Shaping a nanobody against a tail fiber assembly protein

The target is a tail fiber assembly protein from Enterobacterales, or possibly one domain of it. The binder is a nanobody, numbered sequentially along its chain rather than by an antibody scheme.

Target sequence: MDTIFEGREPVIDGRVYFSASTLSFFLKQMIDDGSYECIPDDAVLLTDAEKDKYFKQSPPENKVLGAKKGKPVWVDIIITAEQLIAIAEQKKKALLVDAASAIAPLQDAVDLGIATDKETSSLNVWKTYRVDLNRVDTTTAPDIEWPVKP

Starting nanobody: EVQLVESGGGLVQAGDSLRLSCTASGRTVSTDVFAWFRQAPGKEREFVSVIFEIAGITDYADSVRGRFSISADSAKNTVYLQMNSLKPEDTAVYYCAVTDNLYLYLFHSPQYYAHWGQGTQVTVSS

The starting site centres on a target helix carrying L84, I87, Q90 and K91, together with a loop carrying P142, D143, W146 and K149. The nanobody's CDR1 and CDR2 lie mainly against the helix, while CDR3 meets the loop and reaches across to target S21, L23, V64 and V75. All structures and binding effects here are model predictions, not experimental findings. Each step changes the running best and is compared with it.

What would you expect if I54Q were applied to the starting nanobody? Expect much weaker binding, as modelled. In CDR2, I54 rests against target Q90 and K91, whereas the glutamine variant has no reliable pose. A branched, nonpolar side chain probably suits the hydrocarbon stems of those residues better than an amide does. The change is dropped.

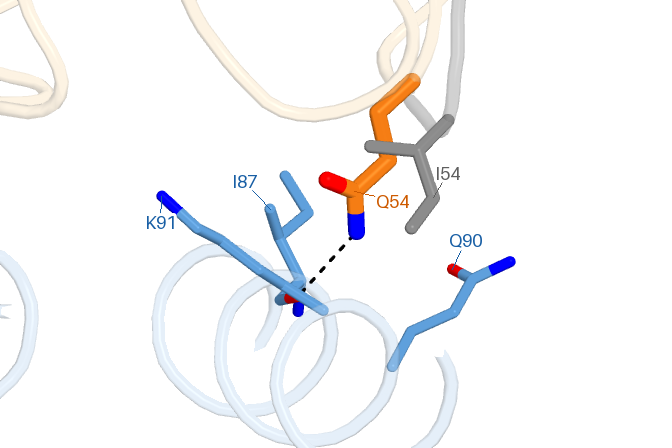
I54Q near target I87, Q90 and K91, with the old side chain gray, the new one orange and target residues blue. The close-ups each come from a single predicted structure, whose polar contacts are dashed; the text follows the consensus of the predictions, so the two can differ.

Is H108R an upgrade over the running best? No, it is predicted to be a sideways move. Neither histidine nor arginine at this CDR3 position keeps steady contact with the target, so the added charge seems to have nothing to act on. The starting design stays.

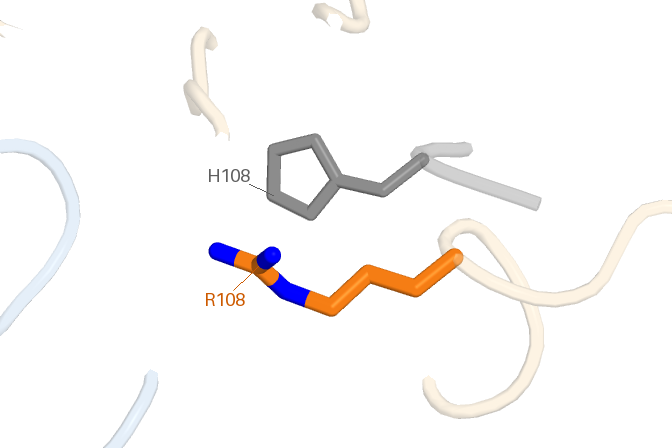
H108R, with no target residue close enough to draw.

Does D100S/L106F make this binder stickier? No, it is predicted to be less sticky. In CDR3, S100 keeps the aspartate's contact with target W146 and adds a hydrogen bond to K91. F106 retains the leucine's contact with target L23 and also reaches G66. These added contacts do not explain the decline, and neither change is kept.

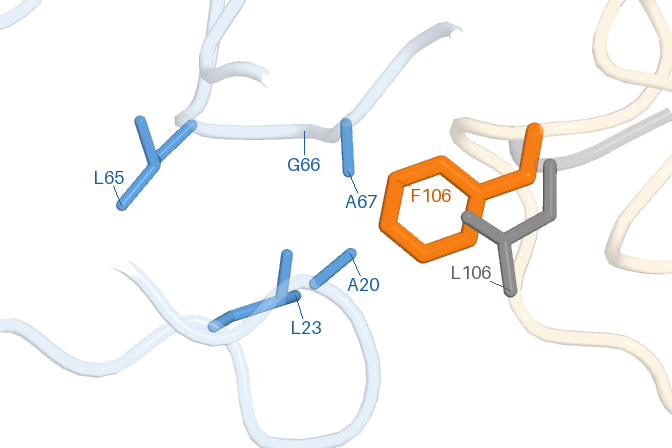
L106F among target A20, L23, L65, G66 and A67.

What impact does Y103D/H108R have on binding strength? Predicted strength decreases sharply, and the variant cannot be placed with confidence. In CDR3, Y103 lies against target P142 and D143, so aspartate removes a ring and may bring two acids together. Since H108R alone makes little difference, suspicion falls on Y103D in this setting, or on the combination. Both are discarded.

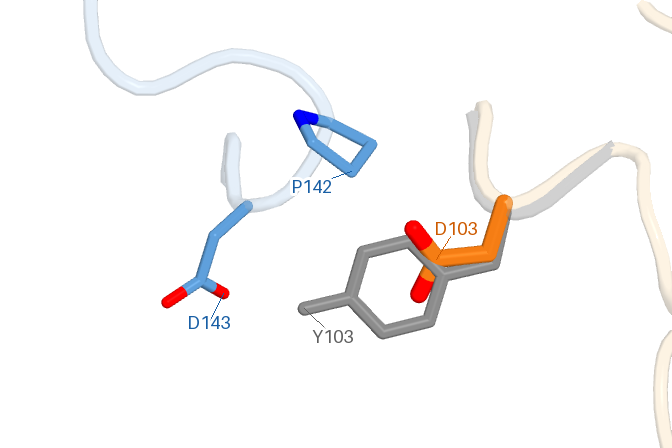
Y103D overlaid on the earlier pose, beside target P142 and D143.

Is the T31D/I57L variant likely to gain or lose affinity? It is predicted to lose a great deal. T31 in CDR1 touches target K91, while I57 in CDR2 has no lasting partner. An acid near a lysine looks reasonable, yet no dependable pose emerges. The contacts offer no explanation, and the pair is set aside.

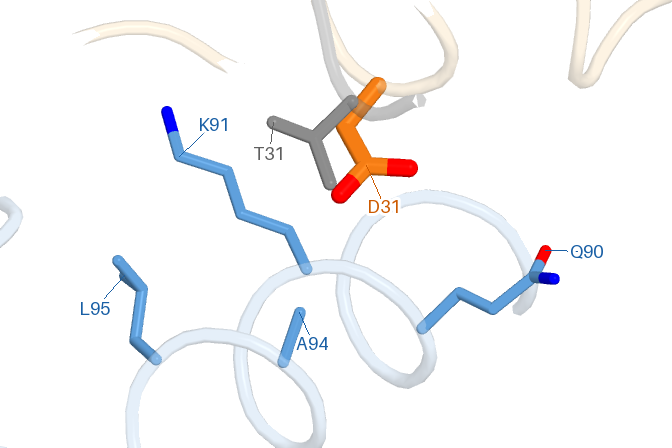
T31D near target Q90, K91, A94 and L95.

What would you expect from F52L/L106R? Expect far weaker binding in the model, with no settled pose. F52 in CDR2 covers target I87, and L106 in CDR3 meets target L23. Shrinking the first and charging the second could each spoil a hydrophobic contact, but their effects cannot be separated. Neither is carried forward.

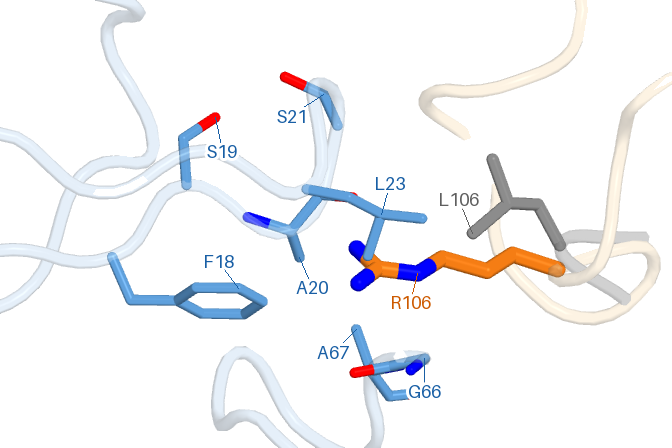
L106R overlaid on the earlier pose, near target S21, L23 and G66.

Is D32Y/Q111F an upgrade over the running best? No, it is a steep predicted downgrade, leaving the pose uncertain. D32 in CDR1 forms a salt bridge with target K91, which tyrosine cannot do. Q111 in CDR3 sits against target S21, where phenylalanine would put a nonpolar ring beside a polar residue. Either could be costly, and both are dropped.

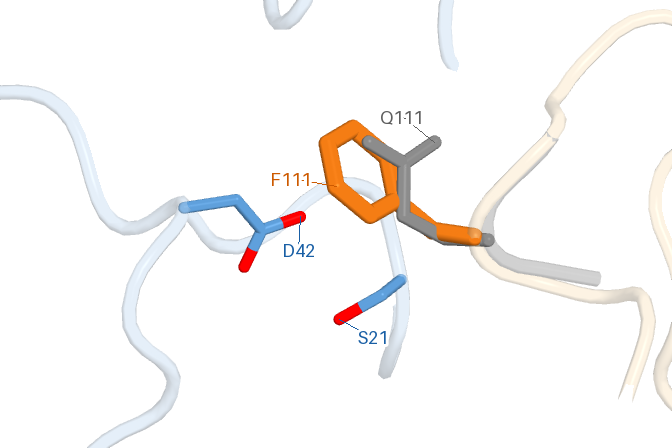
Q111F overlaid on the earlier pose, near target S21 and D42.

Does D100E/Y105D make this binder stickier? No, it is modelled as much less sticky and finds no convincing pose. Both changes are in CDR3. One lengthens the acid resting on target W146, and the other puts a charge where a ring meets target V64 and V75. Burying a charge against valines may be unfavorable, though this step does not isolate it. The starting design remains.

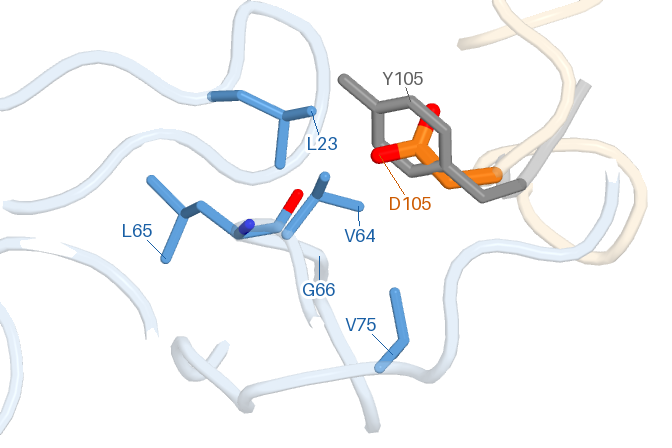
Y105D overlaid on the earlier pose, near target L23, V64 and V75.

What impact does F52L/Q111E have on binding strength? Computed strength decreases greatly, without a trustworthy pose. The pair removes the ring on target I87 and adds a charge beside target S21. Both variants containing F52L fare badly, which suggests that the ring matters, although each includes another change. The pair is rejected.

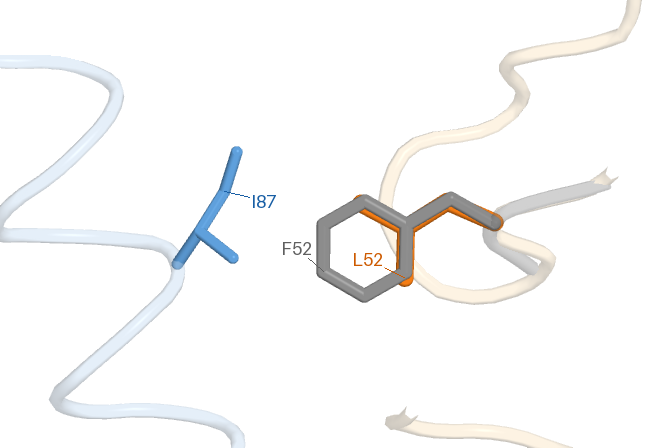
F52L overlaid on the earlier pose, beside target I87.

Is the Y105N/F107R variant likely to gain or lose affinity? It is predicted to gain. Where Y105 lies on target V64 and V75, N105 sits against I79 and hydrogen-bonds to its backbone. F107 has no steady contact, while R107 just brushes target I77 and I79. The switch of partners suggests that CDR3 settles differently, perhaps held by the small amide. The credit belongs to the pair, which becomes the running best.

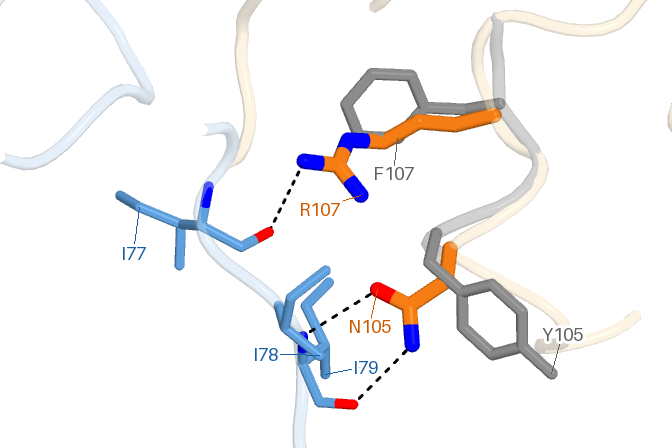
Y105N/F107R near target I77, I78 and I79, with the old binder overlaid on the new pose.

What would you expect if L102Q were applied next? Expect much weaker predicted binding. In the running best, L102 of CDR3 nestles among target A88, P142 and W146, while glutamine touches only P142. The binder's Y103 gains a hydrogen bond to target D143, but that apparently cannot make up for the lost hydrophobic packing. Leucine stays.

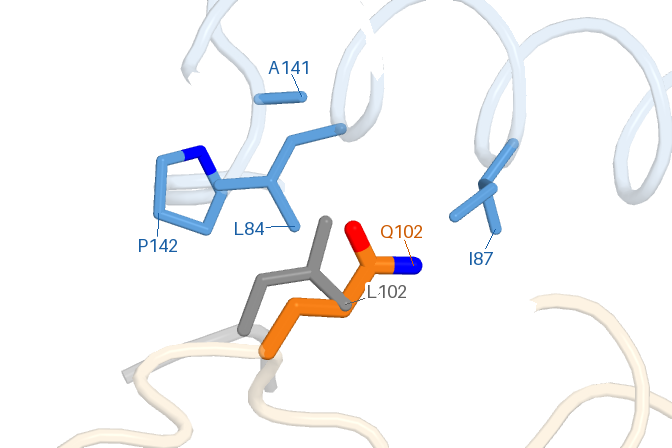
L102Q near target L84, I87, A141 and P142, with the old binder overlaid on the new pose.

Is I57P/N105Y an upgrade over the running best? No, the prediction is a major downgrade with no clear pose. Restoring tyrosine removes the amide at the position that bonds to target I79. I57 only grazes I79, but proline could distort CDR2. Either might account for the loss, and neither is kept.

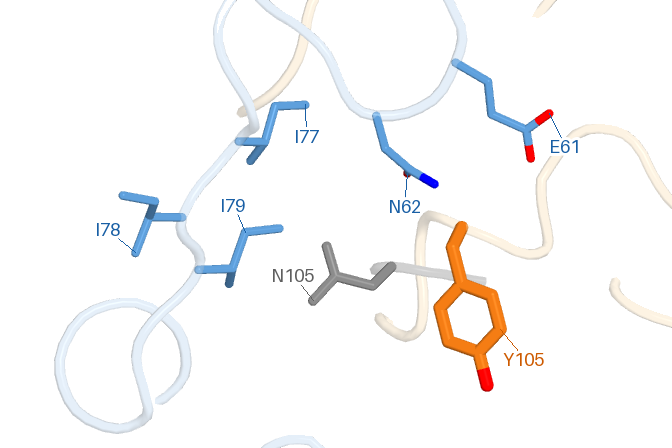
N105Y near target E61, N62, I77, I78 and I79.

Does T31W/D59N make this binder stickier? No, it is computed to be far less sticky, and its placement is unreliable. T31 now touches target L95 and makes a backbone hydrogen bond with K91, an arrangement that tryptophan may crowd. D59 in CDR2 rests on target N62 near the like-charged D76, so neutralizing it looks sensible, but any benefit is hidden in this pairing. Both changes are dropped.

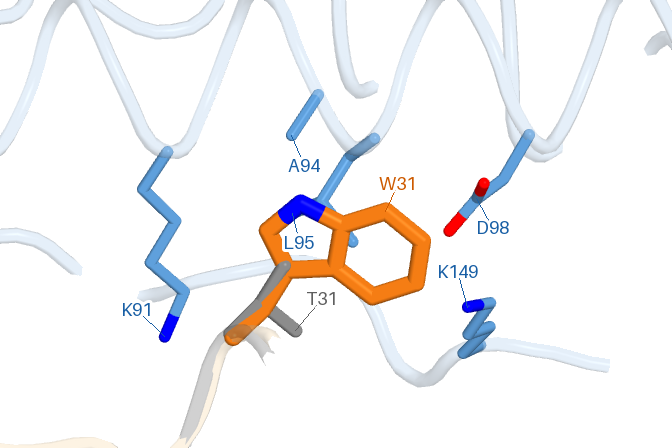
T31W overlaid on the earlier pose, near target K91, A94, L95, D98 and K149.

What impact does Y103D have on binding strength when applied to the running best? Predicted strength increases. Aspartate touches target P142 just as tyrosine does. Elsewhere, the binder's L102 trades P142 for K91, and its H108 gains a hydrogen bond to target D76, so the benefit may come from a small shift of CDR3. The earlier Y103D/H108R variant lacks both that histidine and Y105N/F107R, which could explain its different result. Y103D joins the running best.

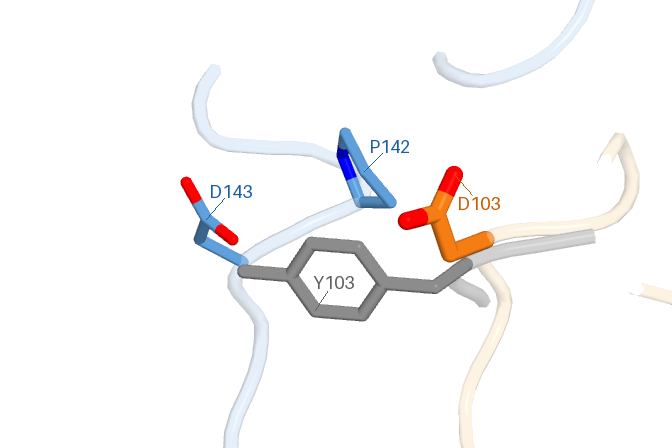
Y103D beside target P142 and D143.

Is the T31D variant of this design likely to gain or lose affinity? Likely neither, as predicted affinity holds. D31 keeps the backbone hydrogen bond to target K91 and the contact with L95. It adds a salt bridge with target K149 but sits near the like-charged D98, and it gives up packing against K91, which the binder's I54 picks up. The gains and costs plausibly cancel, so threonine stays.

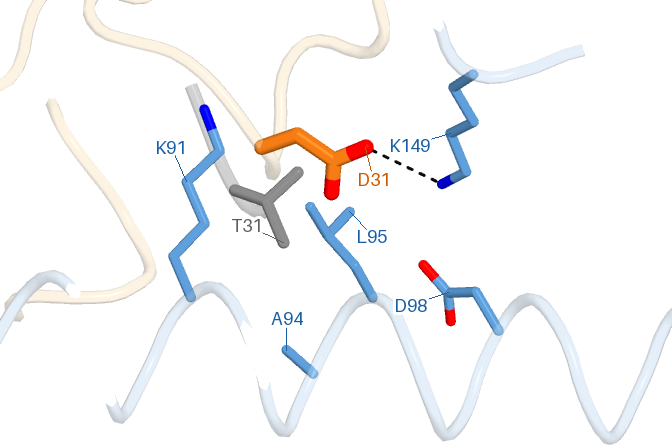
T31D among target K91, A94, L95, D98 and K149.

The best design overall carries Y103D/Y105N/F107R. It is predicted to bind far better than the starting nanobody, and its modelled interface is confident.

Final nanobody: EVQLVESGGGLVQAGDSLRLSCTASGRTVSTDVFAWFRQAPGKEREFVSVIFEIAGITDYADSVRGRFSISADSAKNTVYLQMNSLKPEDTAVYYCAVTDNLDLNLRHSPQYYAHWGQGTQVTVSS

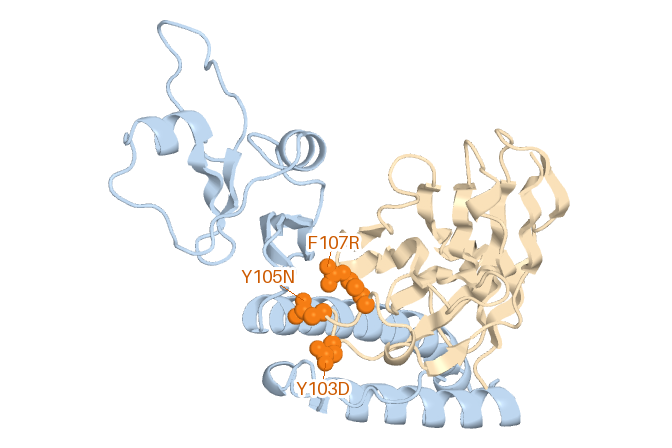
The final complex, with the target pale blue, the binder pale orange and side chains that differ from the start as orange spheres.

The predictions favor a binder that covers the target's helix with nonpolar side chains. Binder F52 and A55 lie on I87, I54 on Q90, L104 on I79, L84 and I87, and L102 on A88, K91 and W146. The evidence is clearest at binder positions 54 and 102, where glutamine alone causes a large predicted loss.

Around that core, the models favor well-placed polar groups: binder D32 pairing with K91, T28 bonding to K149, N105 to the backbone of I79, and H108 to D76. A small acid at binder position 103 is favored in the design that already has N105 and R107, and position 31 then accepts either threonine or aspartate. The predictions argue against polar replacements in the hydrophobic core and, less firmly, against losing the F52 ring or the D32 charge, adding bulk at 31 or placing proline at 57. An extra hydrogen bond or salt bridge is not enough by itself, and a change may need judging again once its neighbors have changed.